Nanobody substitutions against a bacterial DUF3833 protein

The target is a bacterial DUF3833 domain-containing protein, and the sequence may be just one domain of it.

Target sequence: MNRLKNLILLGAVMVLSACTSPSLSHYDNTTPTLDIKEYFDGPIQAWGVVQDWRGNVTRKFDIEMVGSWDGDTGTLEEDFVYDNGKTQRRVWNITKISDKDYEGTASDIKGKARGQTNGNAVQWQYQMNLEVDGKTYLVTFDDWMFAMKDGVLINRSYIKKFGITVAELTIFMKKK

The site lies mainly on strands, with adjoining loop residues, and includes several acidic side chains. The binder is a 112-residue nanobody.

Starting sequence: EVQLVESGGGLVQAGGSLRLSCVASGITVSTAALAWYRQPPGNERDWVATIVRYTIVYADSVKGRFTVSRDNAKNTLYLQMNSLEPEDTATYYCWDPYNDIWGQGTLVTVSS

Computed backbone of the complex, before any changes:
Amino acid sequence: MNRLKNLILLGAVMVLSACTSPSLSHYDNTTPTLDIKEYFDGPIQAWGVVQDWRGNVTRKFDIEMVGSWDGDTGTLEEDFVYDNGKTQRRVWNITKISDKDYEGTASDIKGKARGQTNGNAVQWQYQMNLEVDGKTYLVTFDDWMFAMKDGVLINRSYIKKFGITVAELTIFMKKK
Amino acid sequence: EVQLVESGGGLVQAGGSLRLSCVASGITVSTAALAWYRQPPGNERDWVATIVRYTIVYADSVKGRFTVSRDNAKNTLYLQMNSLEPEDTATYYCWDPYNDIWGQGTLVTVSS
Repeated sequence: MNRLKNLILLGAVMVLSACTSPSLSHYDNTTPTLDIKEYFDGPIQAWGVVQDWRGNVTRKFDIEMVGSWDGDTGTLEEDFVYDNGKTQRRVWNITKISDKDYEGTASDIKGKARGQTNGNAVQWQYQMNLEVDGKTYLVTFDDWMFAMKDGVLINRSYIKKFGITVAELTIFMKKK
Repeated sequence: EVQLVESGGGLVQAGGSLRLSCVASGITVSTAALAWYRQPPGNERDWVATIVRYTIVYADSVKGRFTVSRDNAKNTLYLQMNSLEPEDTATYYCWDPYNDIWGQGTLVTVSS
């Protein structure tokens, strides 16, 4: 294996990642300020689509969410309803670590999710085993949430396998 | 223990209406996920509608004709069926997907 080939490949990957990777620091001083504990408290309704790598919508769903907090520890119940009537329930257990840092667990994720806030933005990142066409893949969910006015939140999720985006989610949320 | 009991089925002419009831115990209807399914004679169960908190989703075949509602004081889920067609003839079931509990069903027969 050529050492030069490895150096060129590593450099190209780093350049592409730097050009395409979002940065939470970009949202310094943006408004309205998004705090996970404040937003995800009480009932929230959401609507979402999944797009494959070609941009085609492959799945539609609704989510009913209820957040509740006891100090810096919270629970976010998520009830998914798909357009074929099937349901899925996920319960996040969330801890506020600092003013800008959160952690979470759920039964269907691997390890802990990490959350960071800045301005009107939140990044929430976790791993899970995702079934696609009868096969299971370990994927990373890279969720970016942006606060809008009137209790609206737009979530853009990038589902990555080996660092490559294989699907995207767009979720519109509204506080009730 | 979760229990679901359907009632309100019967014989009705095409174009008519019926209201089905699903009385729940062991769960709270206002916060539960519940679904209506139906099984036509000699066929598999077909999805009709699902309710989760404030979200209701309907199968395309019943949209605009069927309406799901609740009476929280009676812990009861309803299915209002309007503009009934012979193809709506089936045994109707209430289902709790999280506990995997089915009711015993109520028969609806729609005559021509």

Both chains are numbered sequentially, without an antibody numbering scheme. Nothing here is measured in a lab: structures and effects alike are a model's predictions. Each variant is built on and compared with the parent sequence, meaning the best design so far. Substitutions are always in the binder.

1. Q: What do T50Q and Y98N do? Thr50 in CDR2 rests on target Val81 and hydrogen-bonds to the Gly85 backbone, while Tyr98 in CDR3 hydrogen-bonds to target Asp79 and lies against Arg89.

A: They are expected to reduce affinity sharply, and the model cannot place the variant with confidence. Glutamine may be too long for the backbone bond, and asparagine too short to replace tyrosine.

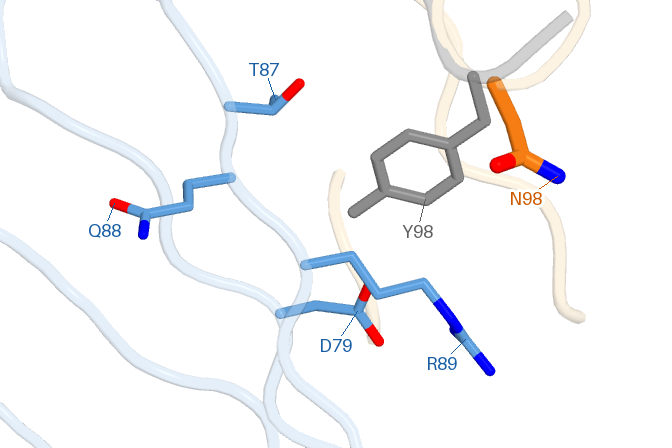
Y98N overlaid on the parent's pose near Asp79 and Arg89, with the old side chain gray, the new one orange and target residues blue. Only one of the repeated predictions is pictured each time, with dashes for its possible hydrogen bonds; a bond that most other predictions lack is treated as absent in the text.

2. Q: What if Y98N comes with Y54L instead? Tyr54 in CDR2 touches target Lys176 and makes a backbone hydrogen bond to Glu64.

A: This pair is expected to reduce affinity, though less severely. Again no reliable pose emerges. The shared loss of Tyr98 is a plausible cause, but it is not tested alone.

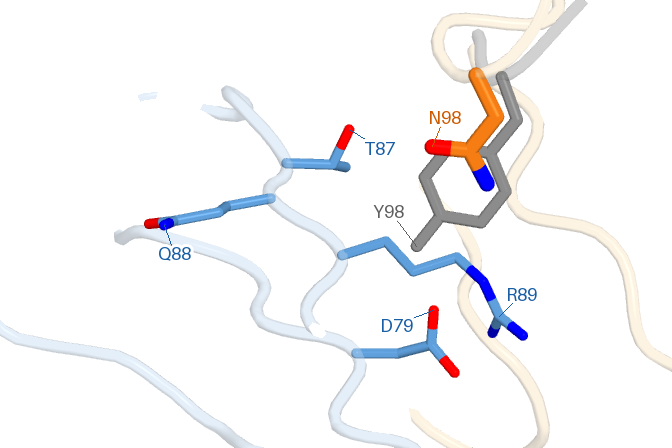
Y98N near target Asp79, Thr87, Gln88 and Arg89.

3. Q: How do R53Y and T55Y fare in CDR2? Arg53 forms salt bridges with target Glu77 and Asp79, although Arg89 is close by. Thr55 touches target Asp62 and bonds to Glu64 through both backbone and side chain.

A: A large drop in affinity is expected, with the pose left uncertain. Tyrosine cannot supply arginine's charge, and two rings may fit this acidic surface poorly.

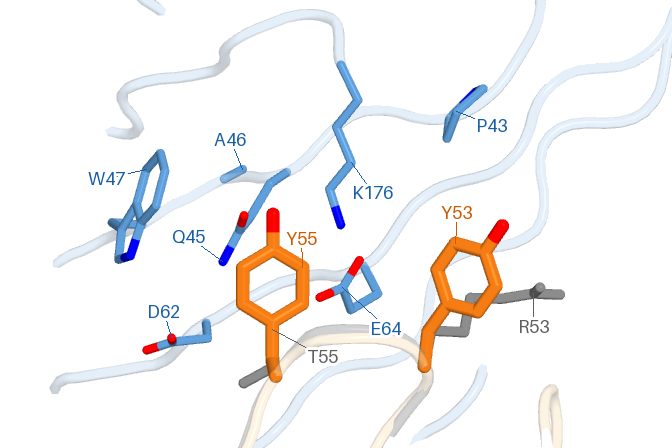
R53Y and T55Y overlaid on the parent's pose near target Gln45, Asp62 and Glu64.

4. Q: What follows from T55S and P97T? Thr55 sits against target Asp62 and Glu64, and Pro97 in CDR3 only grazes target Thr87.

A: The pair is expected to enhance affinity greatly, and both substitutions enter the parent sequence. Ser55 keeps the Glu64 bonds and adds one to Asp62. Thr97 packs against Thr87 and hydrogen-bonds to it, and binder Thr50 now also rests on Gly85. Small hydroxyl side chains seem to suit both spots, though their shares of the gain cannot be separated.

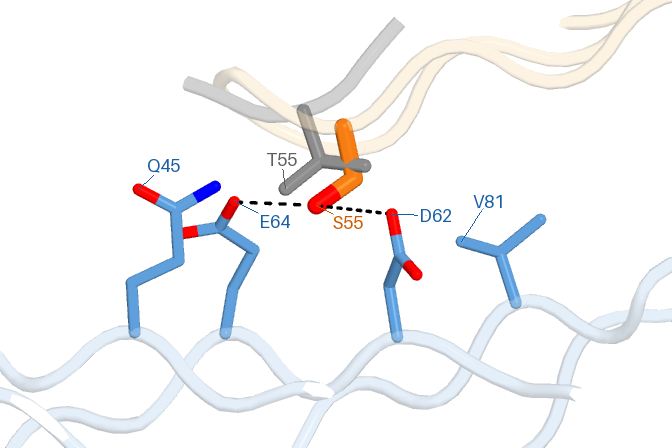
T55S near target Gln45, Asp62, Glu64 and Val81.

5. Q: What about V52I with Y98D? Val52 in CDR2 rests on target Asp79 and Val81, and Tyr98 contacts Asp79 and Arg89.

A: Predicted affinity falls steeply. Ile52 keeps valine's contacts and reaches Glu64, but Asp98 puts a negative charge near Asp79, and binder Thr97 stops packing against Thr87. Trading a hydrogen bond for repulsion is the likelier problem.

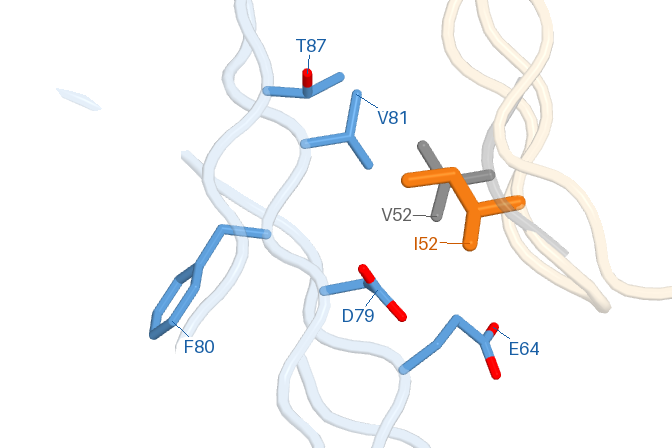
V52I near target Glu64, Asp79 and Val81.

6. Q: How does CDR3 respond to T97N and Y98S? Thr97 packs and bonds with target Thr87, while Tyr98 bonds to Asp79 and leans on Arg89.

A: These substitutions are expected to reduce affinity greatly. Asn97 retains the hydrogen bond but loses the packing, and Ser98 makes no lasting contact. Serine has a hydroxyl, but apparently needs the reach that tyrosine's ring provides.

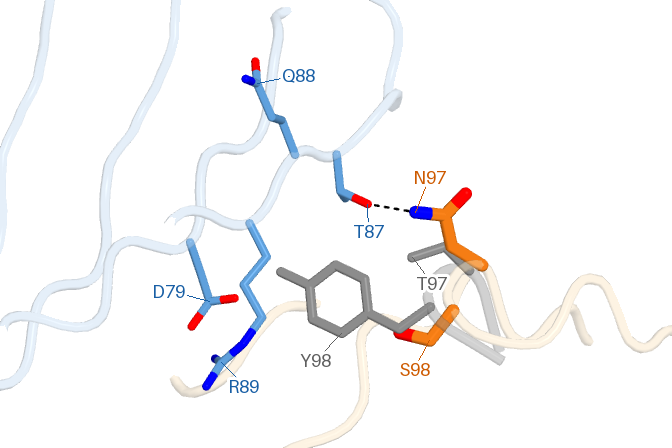
T97N and Y98S near target Asp79, Thr87 and Arg89.

7. Q: What happens with A33V and T97P? Ala33 in CDR1 just brushes target Thr87, the hydrogen-bond partner of Thr97.

A: Affinity is expected to be much lower. Val33 reaches Asp79 and CDR2 adds some packing, but Pro97 hardly meets Thr87, and binder Thr50 loses its hold on Gly85. This fits a useful role for Thr97, although the bulkier Val33 could also be responsible.

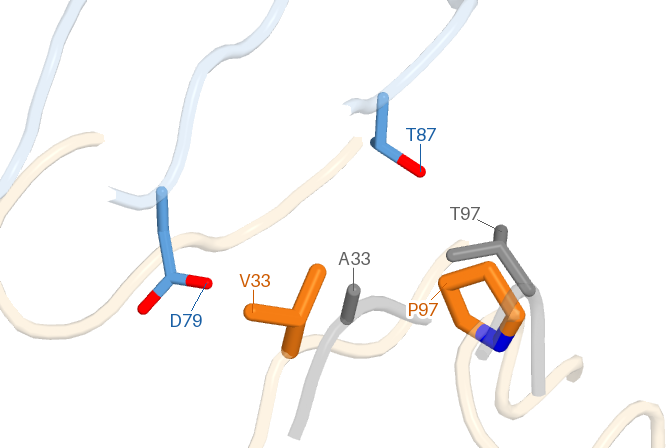
A33V and T97P near target Asp79 and Thr87.

8. Q: What is the effect of T50L with T97R? Thr50 sits on target Val81 and Gly85, bonding to the latter's backbone, and Thr97 pairs with Thr87.

A: The variant is expected to reduce affinity by a wide margin, and it has no dependable pose. Leucine lacks a hydrogen-bonding side chain, and arginine may be too long for a close contact with Thr87.

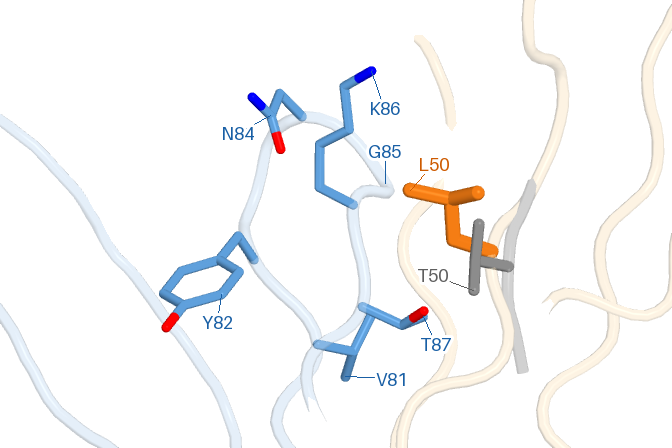
T50L overlaid on the parent's pose near target Val81, Gly85 and Thr87.

9. Q: And if the same threonines, facing target Val81, Gly85 and Thr87, undergo T50S and T97D?

A: A large loss of affinity is predicted, and the binder's placement is unclear. Serine keeps the hydroxyl but drops a methyl group that may aid packing, while aspartate adds negative charge near an acidic site. Either could account for the result.

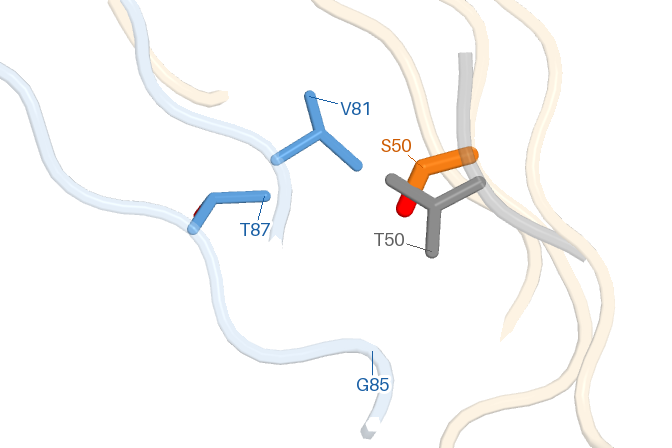
T50S near target Val81, Gly85 and Thr87.

10. Q: What do Y54T and S55N bring? In this parent, Tyr54 only skims target Gln45, Glu64 and Lys176, while Ser55 hydrogen-bonds to Asp62 and Glu64.

A: Together they are expected to enhance affinity, and both join the parent sequence. Thr54 packs against Glu64 and bonds to it through backbone and side chain. Asn55 gives up serine's bonds but gains one to Gln45 and still touches Asp62. Binder Ala33 and Val52 settle against Thr87, while Tyr98 loses its packing on Asp79 but keeps the bond. The gain may come from position 54 taking over Glu64, leaving position 55 free to engage Gln45.

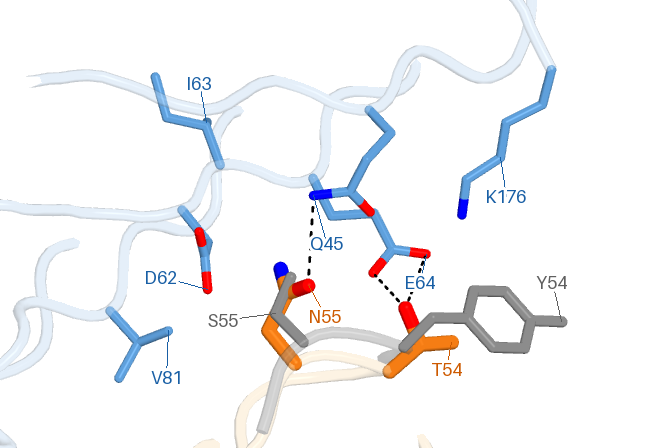
Y54T and S55N near target Gln45, Asp62 and Glu64.

11. Q: Where do N55A and V57A lead? Asn55 bonds to target Gln45 and touches Asp62, and Val57 in CDR2 rests on target Val81.

A: They are expected to reduce affinity substantially. Ala55 contacts Asp62, Glu64 and Val81 and makes a backbone bond to Glu64, but the Gln45 bond disappears. Binder Thr54 loses its packing and backbone bond with Glu64, and Ala57 scarcely reaches Val81. The new contacts probably cannot offset these polar and hydrophobic losses.

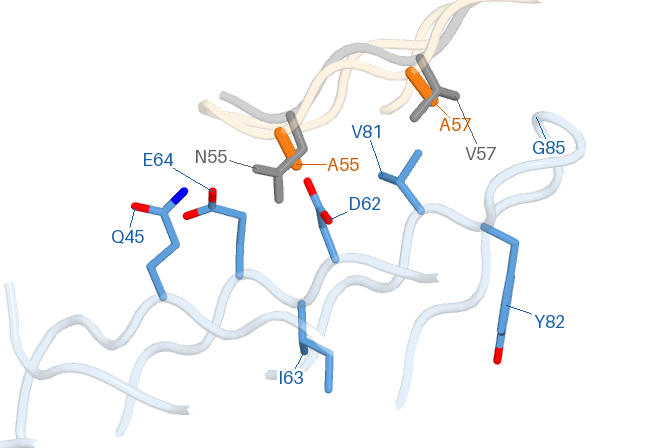
N55A and V57A near target Gln45, Asp62, Glu64 and Val81.

12. Q: How do V52Y and R53N compare with the parent? Val52 fits against target Asp79, Val81 and Thr87, and Arg53 makes salt bridges to Glu77 and Asp79.

A: Expected affinity is far lower, and no trustworthy pose is found. Tyrosine may crowd valine's space, and asparagine is short and uncharged. As with R53Y, losing the salt bridges is a likely contributor.

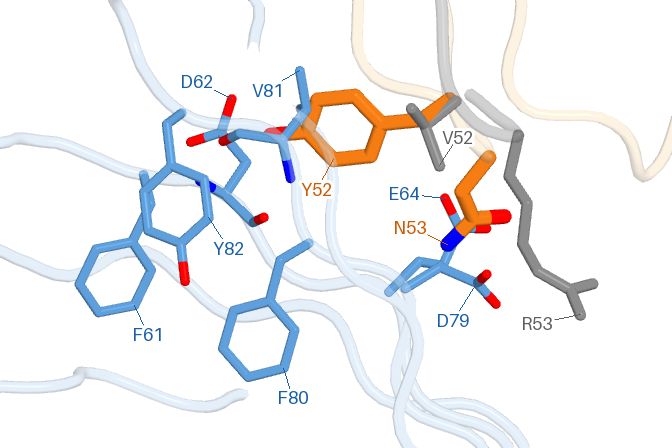
V52Y and R53N overlaid on the parent's pose near target Glu64, Asp79 and Val81.

13. Q: What comes of T50I and Y98W? Thr50 contacts target Val81 and bonds to the Gly85 backbone, while Tyr98 bonds to Asp79 and touches Arg89.

A: This pair is expected to reduce affinity strongly, leaving the pose unresolved. Isoleucine stays branched and tryptophan stays aromatic, but each lacks the original hydroxyl, so similar shape may not be enough.

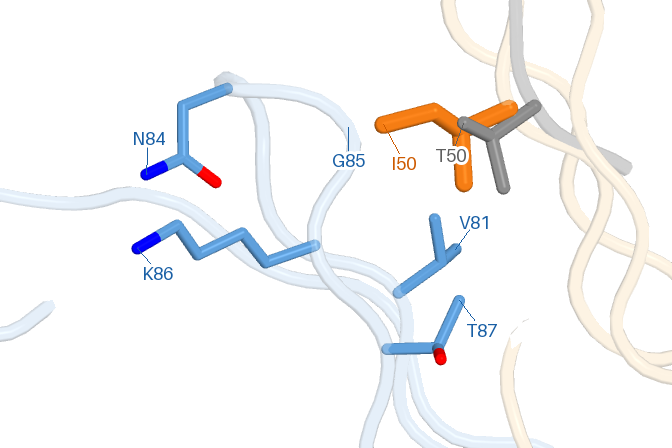
T50I overlaid on the parent's pose near target Val81, Gly85 and Thr87.

14. Q: What do N55Y and T97R change? Asn55 hydrogen-bonds to target Gln45, and Thr97 to target Thr87.

A: The prediction is a major fall in affinity, without a convincing pose. Tyr55 and Arg97 each appear in an earlier unfavorable variant, which suggests, without proving, that large side chains fit these positions poorly.

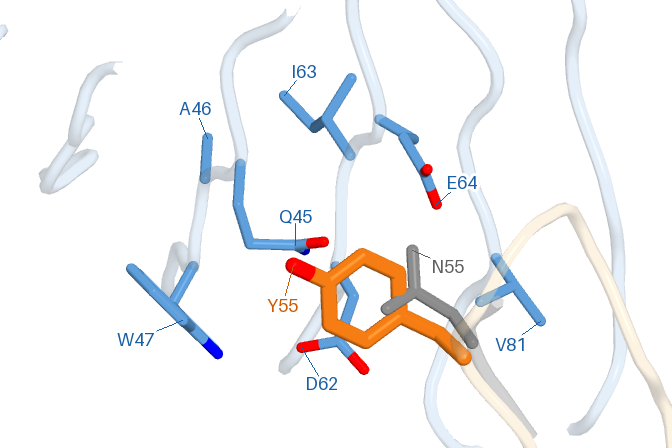
N55Y overlaid on the parent's pose near target Gln45, Asp62 and Glu64.

15. Q: How does A33V fare alongside N55G? Ala33 now rests on target Thr87, and Asn55 contacts Gln45 and Asp62.

A: The combination is expected to reduce affinity markedly, and the model settles on no firm pose. Glycine removes the side chain that bonds to Gln45 and may loosen CDR2, while valine may be too bulky beside Thr87.

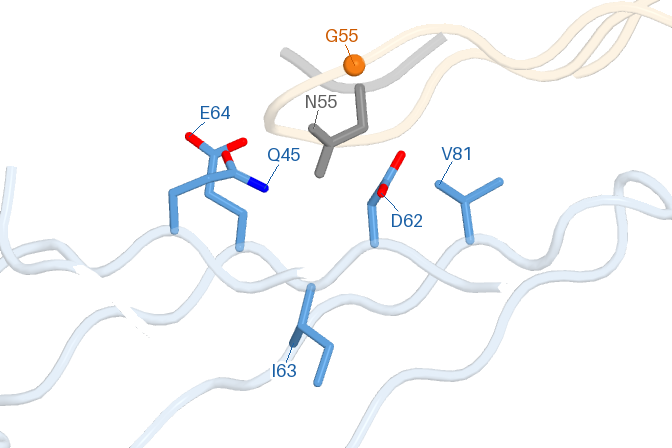
N55G near target Gln45, Asp62 and Glu64.

The best design overall is variant 10, which differs from the start by Y54T, T55N and P97T. Its interface is confidently modelled, and its affinity is expected to be greatly enhanced over the starting sequence.

Final sequence: EVQLVESGGGLVQAGGSLRLSCVASGITVSTAALAWYRQPPGNERDWVATIVRTNIVYADSVKGRFTVSRDNAKNTLYLQMNSLEPEDTATYYCWDTYNDIWGQGTLVTVSS

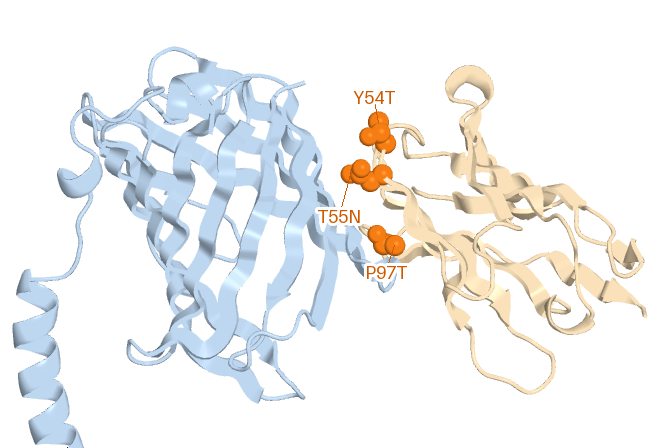
The final complex, with the target pale blue, the binder pale orange and side chains that differ from the start as orange spheres.

For this target, the predictions favor a binder that meets the acidic strands with one positive charge and well-placed hydrogen bonds. Binder Arg53 pairs with target Glu77 and Asp79, and Tyr98 reaches Asp79 with its hydroxyl while lying against Arg89. Compact polar side chains suit the other bonding positions: Thr50 at the Gly85 backbone, Thr54 at Glu64, Asn55 at Gln45 and Thr97 at Thr87. Modest hydrophobic groups complete the fit, with binder Val52 and Val57 on target Val81 and Ala33 on Thr87, while framework Trp47, never varied here, covers Asn84 and Gly85.

The predictions disfavor replacing Thr50, Arg53 or Tyr98, putting aspartate at 97 or 98, enlarging 33 or 52, placing bulky residues at 55 or 97, and trimming 55 or 57 to alanine or 55 to glycine. Because every variant carries two substitutions, these single-position preferences remain inferences.